The target is a PadR family transcriptional regulator from Bacillota.

Target sequence: MDGHDARKPNAPCVQGRMAKFMEPCLLLLLRGQRSHGYELMERLGDLGFEGTSSDMATLYRTLRQLEDDGMVLSEWEEGSQGPKKRVYELTEDGLILLENWALVIKENRDRLARFLVKYEQ

Starting nanobody (VHH), with each chain numbered sequentially as shown: QVQLQESGGGLVQAGGSLRLSCAASGSGIIMLGAGWYRQAPGKQRELLASISLSGRTDYADSVKDRFTISRDNAKNTVYLQINSLKPEDTAVYYCNSLIQVFGSGSSDYWGQGTQVTVSS

Co-folded model of the target and the binder:
Amino acid sequence: MDGHDARKPNAPCVQGRMAKFMEPCLLLLLRGQRSHGYELMERLGDLGFEGTSSDMATLYRTLRQLEDDGMVLSEWEEGSQGPKKRVYELTEDGLILLENWALVIKENRDRLARFLVKYEQ
Amino acid sequence: QVQLQESGGGLVQAGGSLRLSCAASGSGIIMLGAGWYRQAPGKQRELLASISLSGRTDYADSVKDRFTISRDNAKNTVYLQINSLKPEDTAVYYCNSLIQVFGSGSSDYWGQGTQVTVSS
């Protein structure tokens, strides 16, 4: 269940799929690059998740869970002027988690492709 | 549903070896951290070994020279090689793992246990 059934969709099914893909996408965006939460939301938009403006709460909840599970680390940014912001980065476990999710996603892509081949026959 | 199942226990002579397996089953899952525990009758459950997703291990002092934890992430399976077995190793051995389910986050799971009996 996508958990947002009553809201006006910005795209078919994408709203529910944003929640399901949030974790893998955040891991992907953090690969090799430390980022703030607001930057991650912008970069998720670049991956085609625009139009789900309520996703900031989901993003921070997901980052917290990833940190609790040891997949990301966070710290407050030091030496900057203006409000302090949390910076996130992957741990070694987080990188391995990303690699395993990529395999799971690839398998699902292949299943969907097989479905479409049969449908078109 | 996600299930965690141990196997590989049995009756073995003192000095012998067994390889225990712990397999997670379910759609769209990844085992994160995992550990092996044991419980002898009338005793508290004790942690023997743990392994992180990336393969970092930790062992209880009582077993560190005889037991080896390992994992195969492609099979969602964790192993415990138990060597130089002693009668005092007789116990039910349990697997525990934090398992992530696609789109649903992570939860802790326990297997039902596998009996290891070491005869003198």

Nothing here is measured: every structure and every outcome is a computed prediction.

## Trial 1: F102M

After F102M, the binder is predicted to hold on to the target more tightly than its parent, the starting design, does. Position 102 lies in the binder's CDR3 loop, where phenylalanine rests against the target's K20, F21 and W101. Methionine keeps these partners and also reaches I105. Nearby, the binder's Q100 gains a hydrogen bond to target W101, and the backbone of binder G103 bonds with that of target K20.

A flexible, unbranched side chain may settle into this largely hydrophobic patch more easily than a rigid ring, letting the neighboring backbone approach the target. The F102M variant becomes the parent.

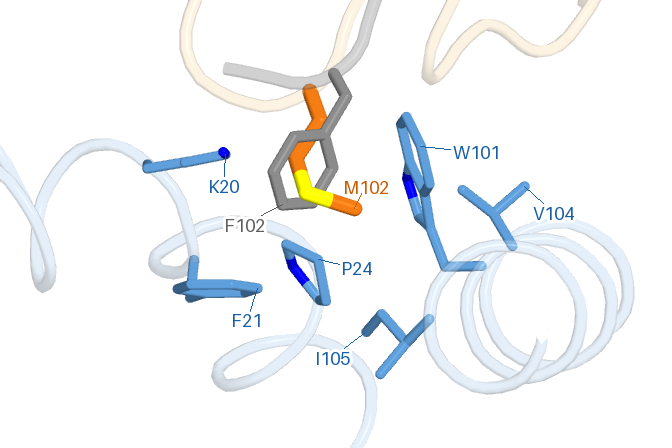
F102M is shown with target K20, F21, P24, W101, V104 and I105, with the old side chain in gray, the new one in orange and the target's residues in blue. Dashes in these pictures mark polar contacts in a single prediction; some don't hold up in repeat predictions, and the text doesn't count them.

## Trial 2: L32K

L32K is predicted to impair binding severely. In the parent, this CDR1 leucine lies against the target's D69 and L97. Lysine forms a salt bridge with D69 and touches M71 and L97, while binder S52 gains a hydrogen bond to target D93. CDR3, however, loses the hydrogen bonds from its Q100, G103 and S106 to target W101, K20 and Q65, respectively.

Fitting a long, charged side chain here seems to disturb CDR3, at a cost the new salt bridge does not repay. The parent keeps L32.

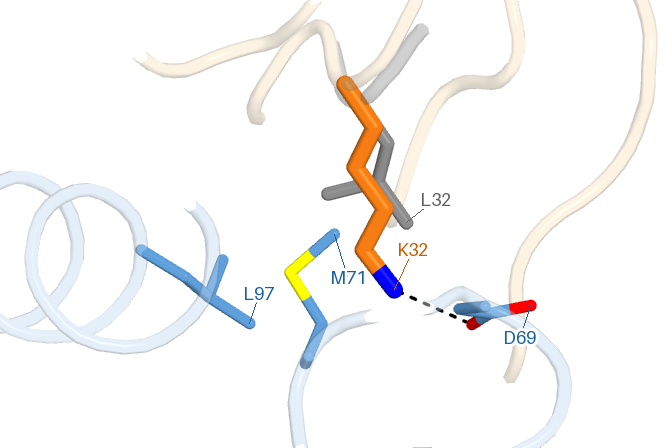
L32K is shown beside target D69, M71 and L97.

## Trial 3: S54V and G103T

Swap in S54V and G103T, and the nanobody ends up a far weaker binder in the prediction. In the parent, S54 of CDR2 sits against target E92 and D93, hydrogen bonding to D93 through both side chain and backbone. G103 of CDR3 bonds to the backbone of target K20.

The variant cannot be placed reliably on the target, so there are no new contacts to interpret. Both mutations put a beta-branched residue where a smaller one was, which could crowd either loop, but this trial cannot divide the blame. Neither is kept.

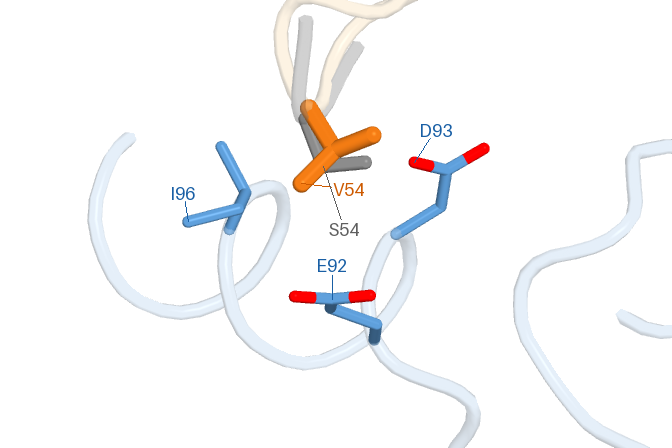
S54V is shown with target E92, D93 and I96.

## Trial 4: G103I

Variant G103I is predicted to be strongly affinity-lowering. The parent's glycine makes a backbone hydrogen bond with target K20; with isoleucine, the binder's position is too uncertain to say what happens to it.

Glycine allows close approaches and backbone angles that other residues find difficult, and CDR3 may depend on that freedom. This reading also fits the threonine variant in trial 3, although it does not clear S54V. The parent is unchanged.

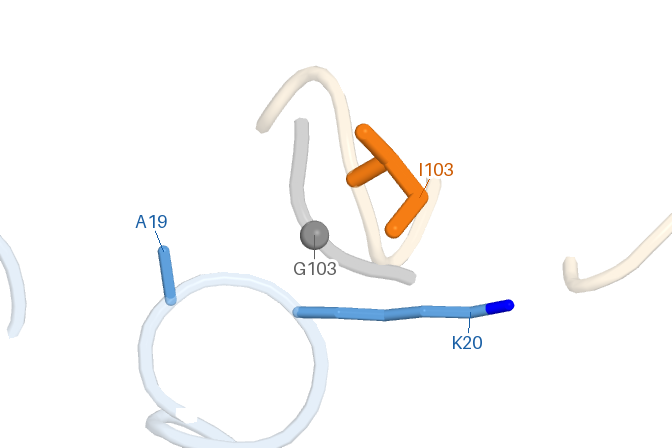
G103I, laid onto the parent's pose, is shown near target A19 and K20.

## Trial 5: S52T and M102F

With S52T and M102F, the modelled binder grips the target more loosely than the parent does. Binder position 52, in CDR2, only grazes target D93 as either serine or threonine. Restoring phenylalanine at 102 keeps contact with target K20, F21 and W101 but gives up I105, and the backbone bond between binder G103 and target K20 disappears.

This reverses much of trial 1, which casts suspicion on M102F, but a contribution from S52T cannot be excluded. Both mutations are dropped.

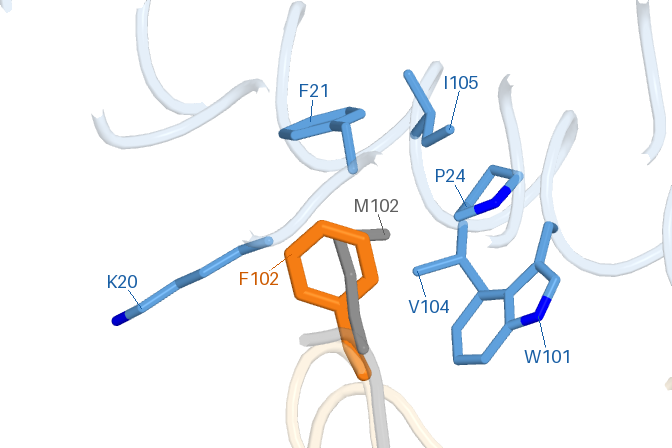
M102F is shown among target K20, F21, P24, W101, V104 and I105.

## Trial 6: M102Y

M102Y is expected to weaken binding greatly. Whereas methionine touches target K20, F21, W101 and I105, tyrosine retains only W101. The hydrogen bonds from binder Q100 to target W101 and from binder G103 to target K20 are lost too.

Tyrosine combines a rigid ring with a hydroxyl that needs water or a polar partner. It plausibly finds no comfortable way into this hydrophobic patch. M102 stays.

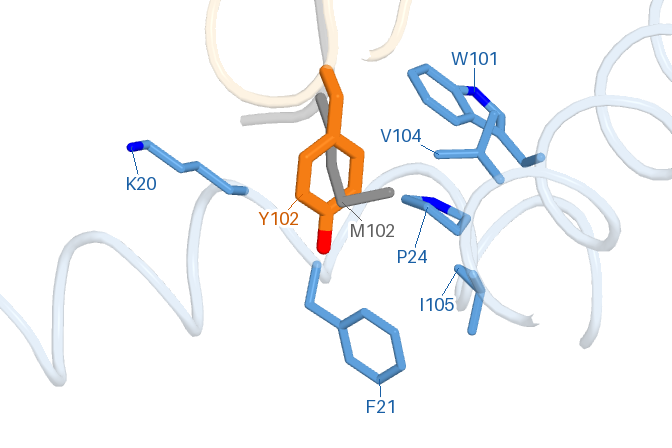
M102Y is shown among target K20, F21, P24, W101, V104 and I105.

## Trial 7: S54D

Introduce S54D and the computed result is a weaker binder. Aspartate preserves the backbone hydrogen bond to target D93, but loses serine's side-chain bond to that residue and its snug fit against E92 and D93. Binder Q100 also loses its hydrogen bond to target W101.

The new carboxylate lies close to that of D93, so repulsion between negative charges is the likely explanation. The parent remains the design carrying F102M alone.

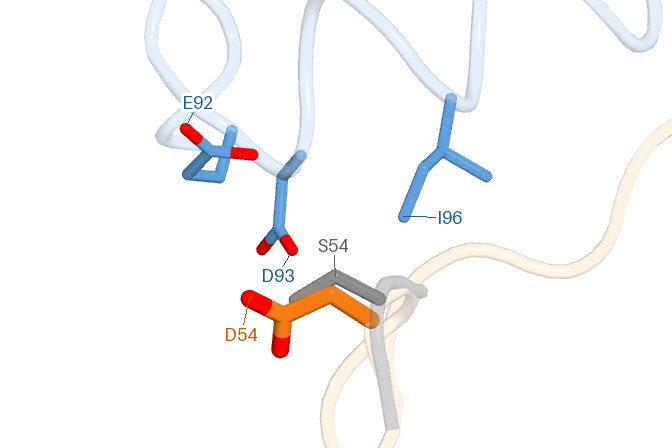
S54D is shown next to target E92, D93 and I96.

## Trial 8: S54A and Q100K

The prediction marks the variant with S54A and Q100K as affinity-enhancing. In CDR3, Q100 touches target E23 and W101 and hydrogen bonds to the latter. Lysine gives up that bond, but lies along E23, L97 and W101 and forms salt bridges with E23 and D69. Its chemistry appears well matched, with a hydrocarbon stem for the nonpolar residues and a positive tip for the acids.

In CDR2, A54 lacks serine's hydroxyl bond but still touches target E92 and D93 and keeps the backbone bond to D93. Elsewhere, binder M102 gains target V104, while binder L32 loses contact with target L97, and the hydrogen bonds from binder G103 and S106 to target K20 and Q65 disappear.

The salt bridges are an attractive explanation, but neither mutation is tested alone, so the credit belongs to the pair. Both pass into the new parent.

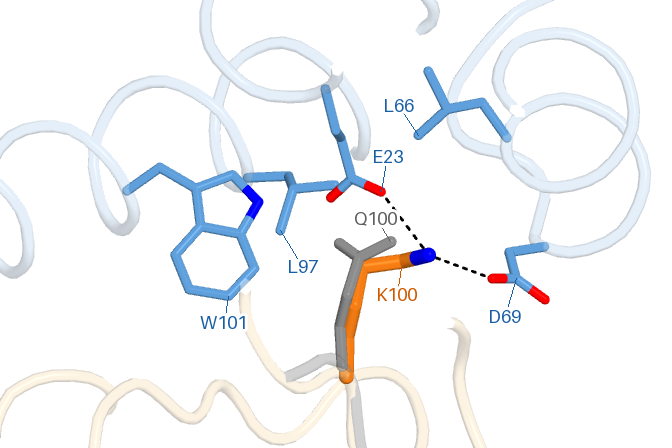
Q100K is shown with target E23, L66, D69, L97 and W101.

## Trial 9: V101N

After V101N, the binder is predicted to hold the target about as tightly as the parent does. This CDR3 valine only brushes target W101, and asparagine makes similarly marginal contact with W101 and E23.

Its neighbors change more. Binder M102 gains target P24 and binder G103 forms a backbone hydrogen bond to target E23, but binder K100 loses its close fit against E23 and its salt bridge with target D69. These changes may cancel. V101N is not carried forward.

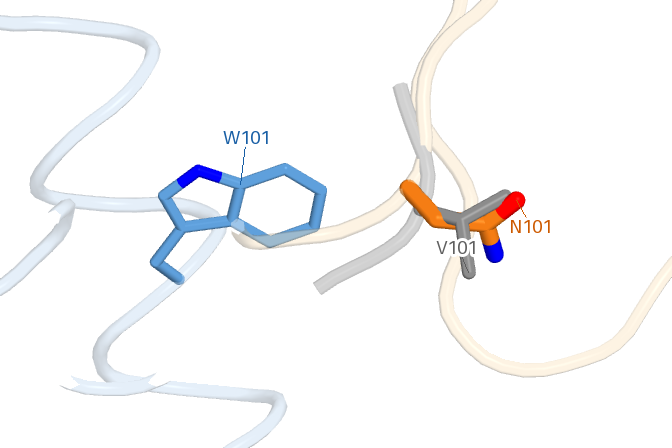
The binder's V101N is shown beside the target's W101.

## Trial 10: I30A

I30A probably improves binding, according to the prediction. The CDR1 isoleucine touches target L97, N100 and W101, while alanine reaches only W101. In CDR3, M102 exchanges target I105 for P24, and the G103 backbone gains a hydrogen bond to target E23.

The contacts at position 30 do not themselves explain the gain. Perhaps the smaller side chain lets CDR3 seat better: the contacts gained in trial 9 appear again, now at no cost to binder K100. I30A joins the parent.

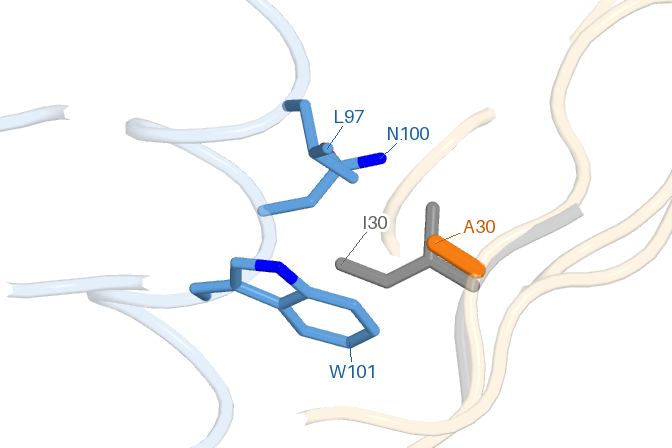
I30A is shown with target L97, N100 and W101.

## Trial 11: G28Q and M102F

Swap in G28Q and M102F, and the nanobody is expected to bind much like the parent. G28, in CDR1, sits at the fringe of target W101 and V104; glutamine rests on V104 and hydrogen bonds to target N108. Phenylalanine at 102 keeps methionine's target partners F21, P24, W101 and V104 and adds K20 and I105.

Binder S52 also gains a hydrogen bond to target D93, and binder L98 meets target D69, but binder G103 loses its bond to target E23. A more extensive interface is thus not necessarily a better one. Neither mutation is retained.

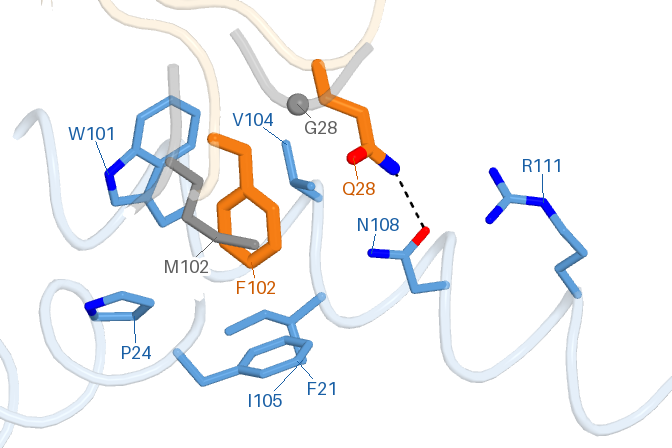
M102F and G28Q are shown with target F21, P24, W101, V104, I105, N108 and R111.

## Trial 12: G28Q and L53P

The variant with G28Q and L53P is computed to be affinity-preserving. Binder Q28 again meets target V104, this time without the bond to N108. In CDR2, L53 spans target M71, D93, I96 and L97, whereas the more compact proline covers only D93 and I96.

New contacts from binder A30 to target N100 and from the binder's framework residue N73 to target I96 may make up the difference. The parent stays as it is.

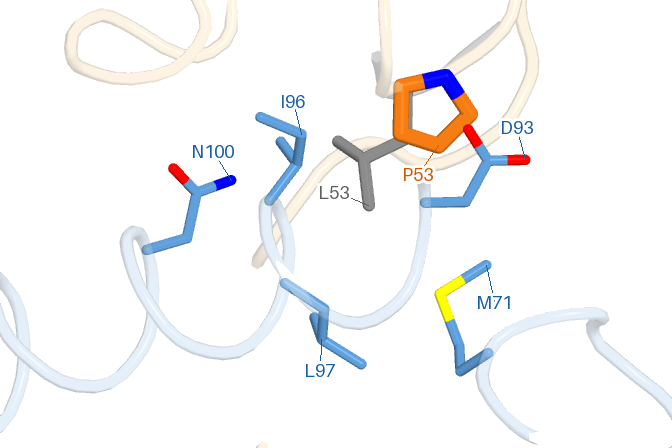
L53P is shown with target M71, D93, I96, L97 and N100.

## Trial 13: L53P

With L53P alone, the modelled binder holds on about as firmly as the parent. Proline again gives up target M71 and L97, while binder A30 and N73 pick up target N100 and I96, respectively.

These shifts therefore do not require G28Q. CDR2 apparently tolerates proline's constrained backbone without profiting from it, and L53 is kept.

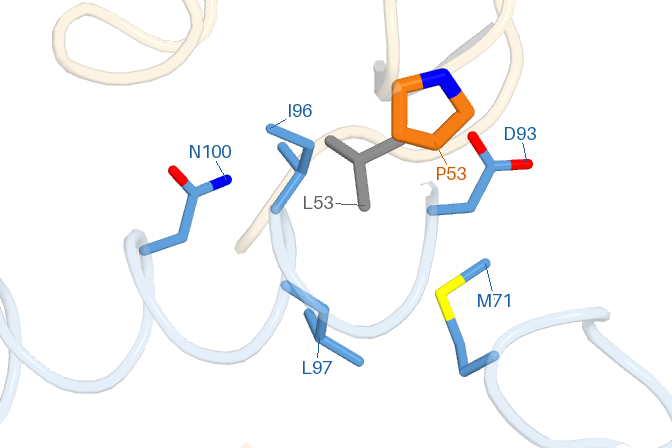
L53P is shown on its own against target M71, D93, I96, L97 and N100.

## Trial 14: M102F

M102F alone probably makes no real difference to predicted binding. As in trial 11, the ring adds target K20 and I105 to methionine's contacts, and binder G103 loses its backbone bond to target E23.

Phenylalanine is the poorer residue in trial 1, yet matches methionine in a parent that now carries A30, A54 and K100. In both settings the ring goes with the absence of a G103 hydrogen bond, but here its wider contact may compensate. A side-chain preference can depend on the rest of the design. M102 remains.

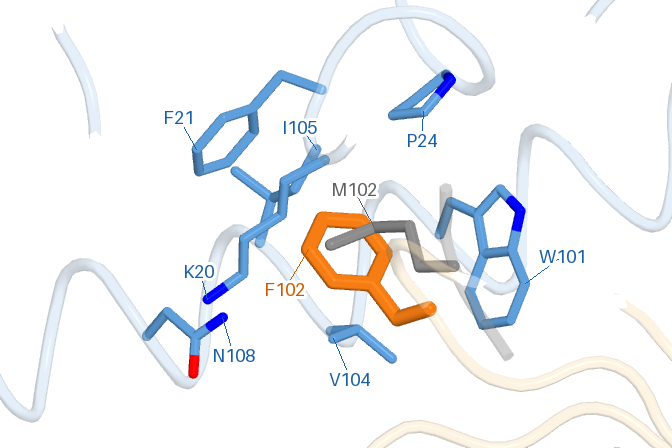
M102F is shown with target K20, F21, P24, W101, V104, I105 and N108.

## Trial 15: G28Q

Put in G28Q by itself and predicted binding ends up much like the parent's. Glutamine turns glycine's glancing approach to target W101 and V104 into a firmer contact with V104, with no other changes. Together with trials 11 and 12, this suggests that the added contact is worth little. The mutation is not adopted.

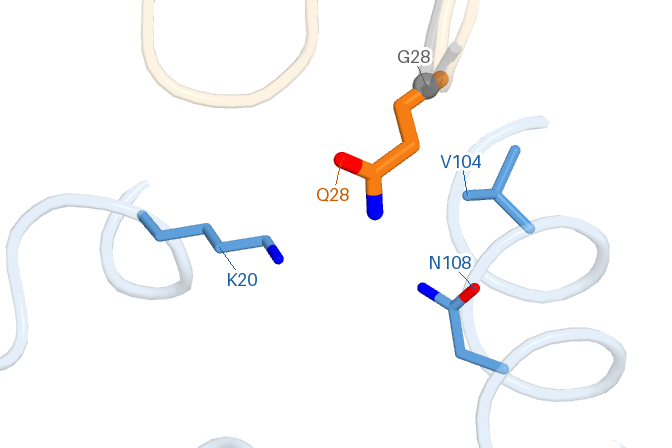
G28Q is shown near target K20, V104 and N108.

## The final design and what the target favors

The best design overall comes from trial 10 and carries I30A, S54A, Q100K and F102M. It is predicted to bind far better than the starting nanobody, and its interface is modelled with confidence.

Final sequence: QVQLQESGGGLVQAGGSLRLSCAASGSGIAMLGAGWYRQAPGKQRELLASISLAGRTDYADSVKDRFTISRDNAKNTVYLQINSLKPEDTAVYYCNSLIKVMGSGSSDYWGQGTQVTVSS

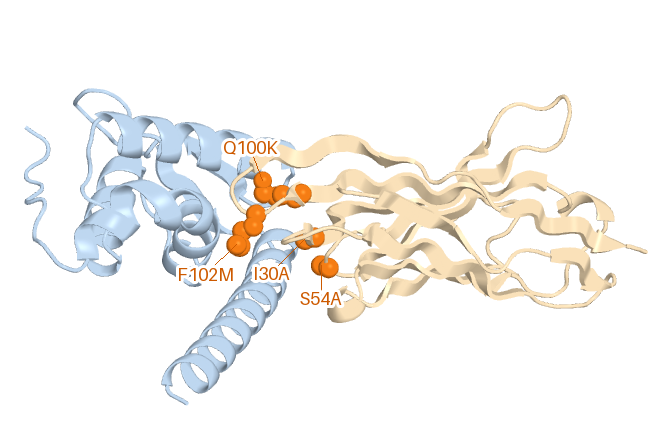
The whole final complex is shown with the target in pale blue, the binder in pale orange and the side chains that differ from the start as orange spheres.

In the binder's CDR3, the predictions favor a hydrophobic residue at 102 against target F21, P24, W101 and V104. Methionine serves throughout, while phenylalanine equals it only in the final background. Lysine at 100, introduced together with A54, bridges target E23 and D69. Glycine is favored at 103, where the backbone bonds to target E23, and binder S106 supplies a hydrogen bond to target D69.

In CDR2, the favored design meets the target's acidic E92 and D93 with a small, uncharged residue at 54 and salt bridges from R56. Leucine at 53 covers the adjoining nonpolar surface, though proline is tolerated. In CDR1, alanine is preferred to isoleucine at 30, and leucine to lysine at 32.

The predictions argue against tyrosine at binder position 102, a bulky branched residue at 103, a negative charge at 54, and lysine at 32, even though it can form a salt bridge there.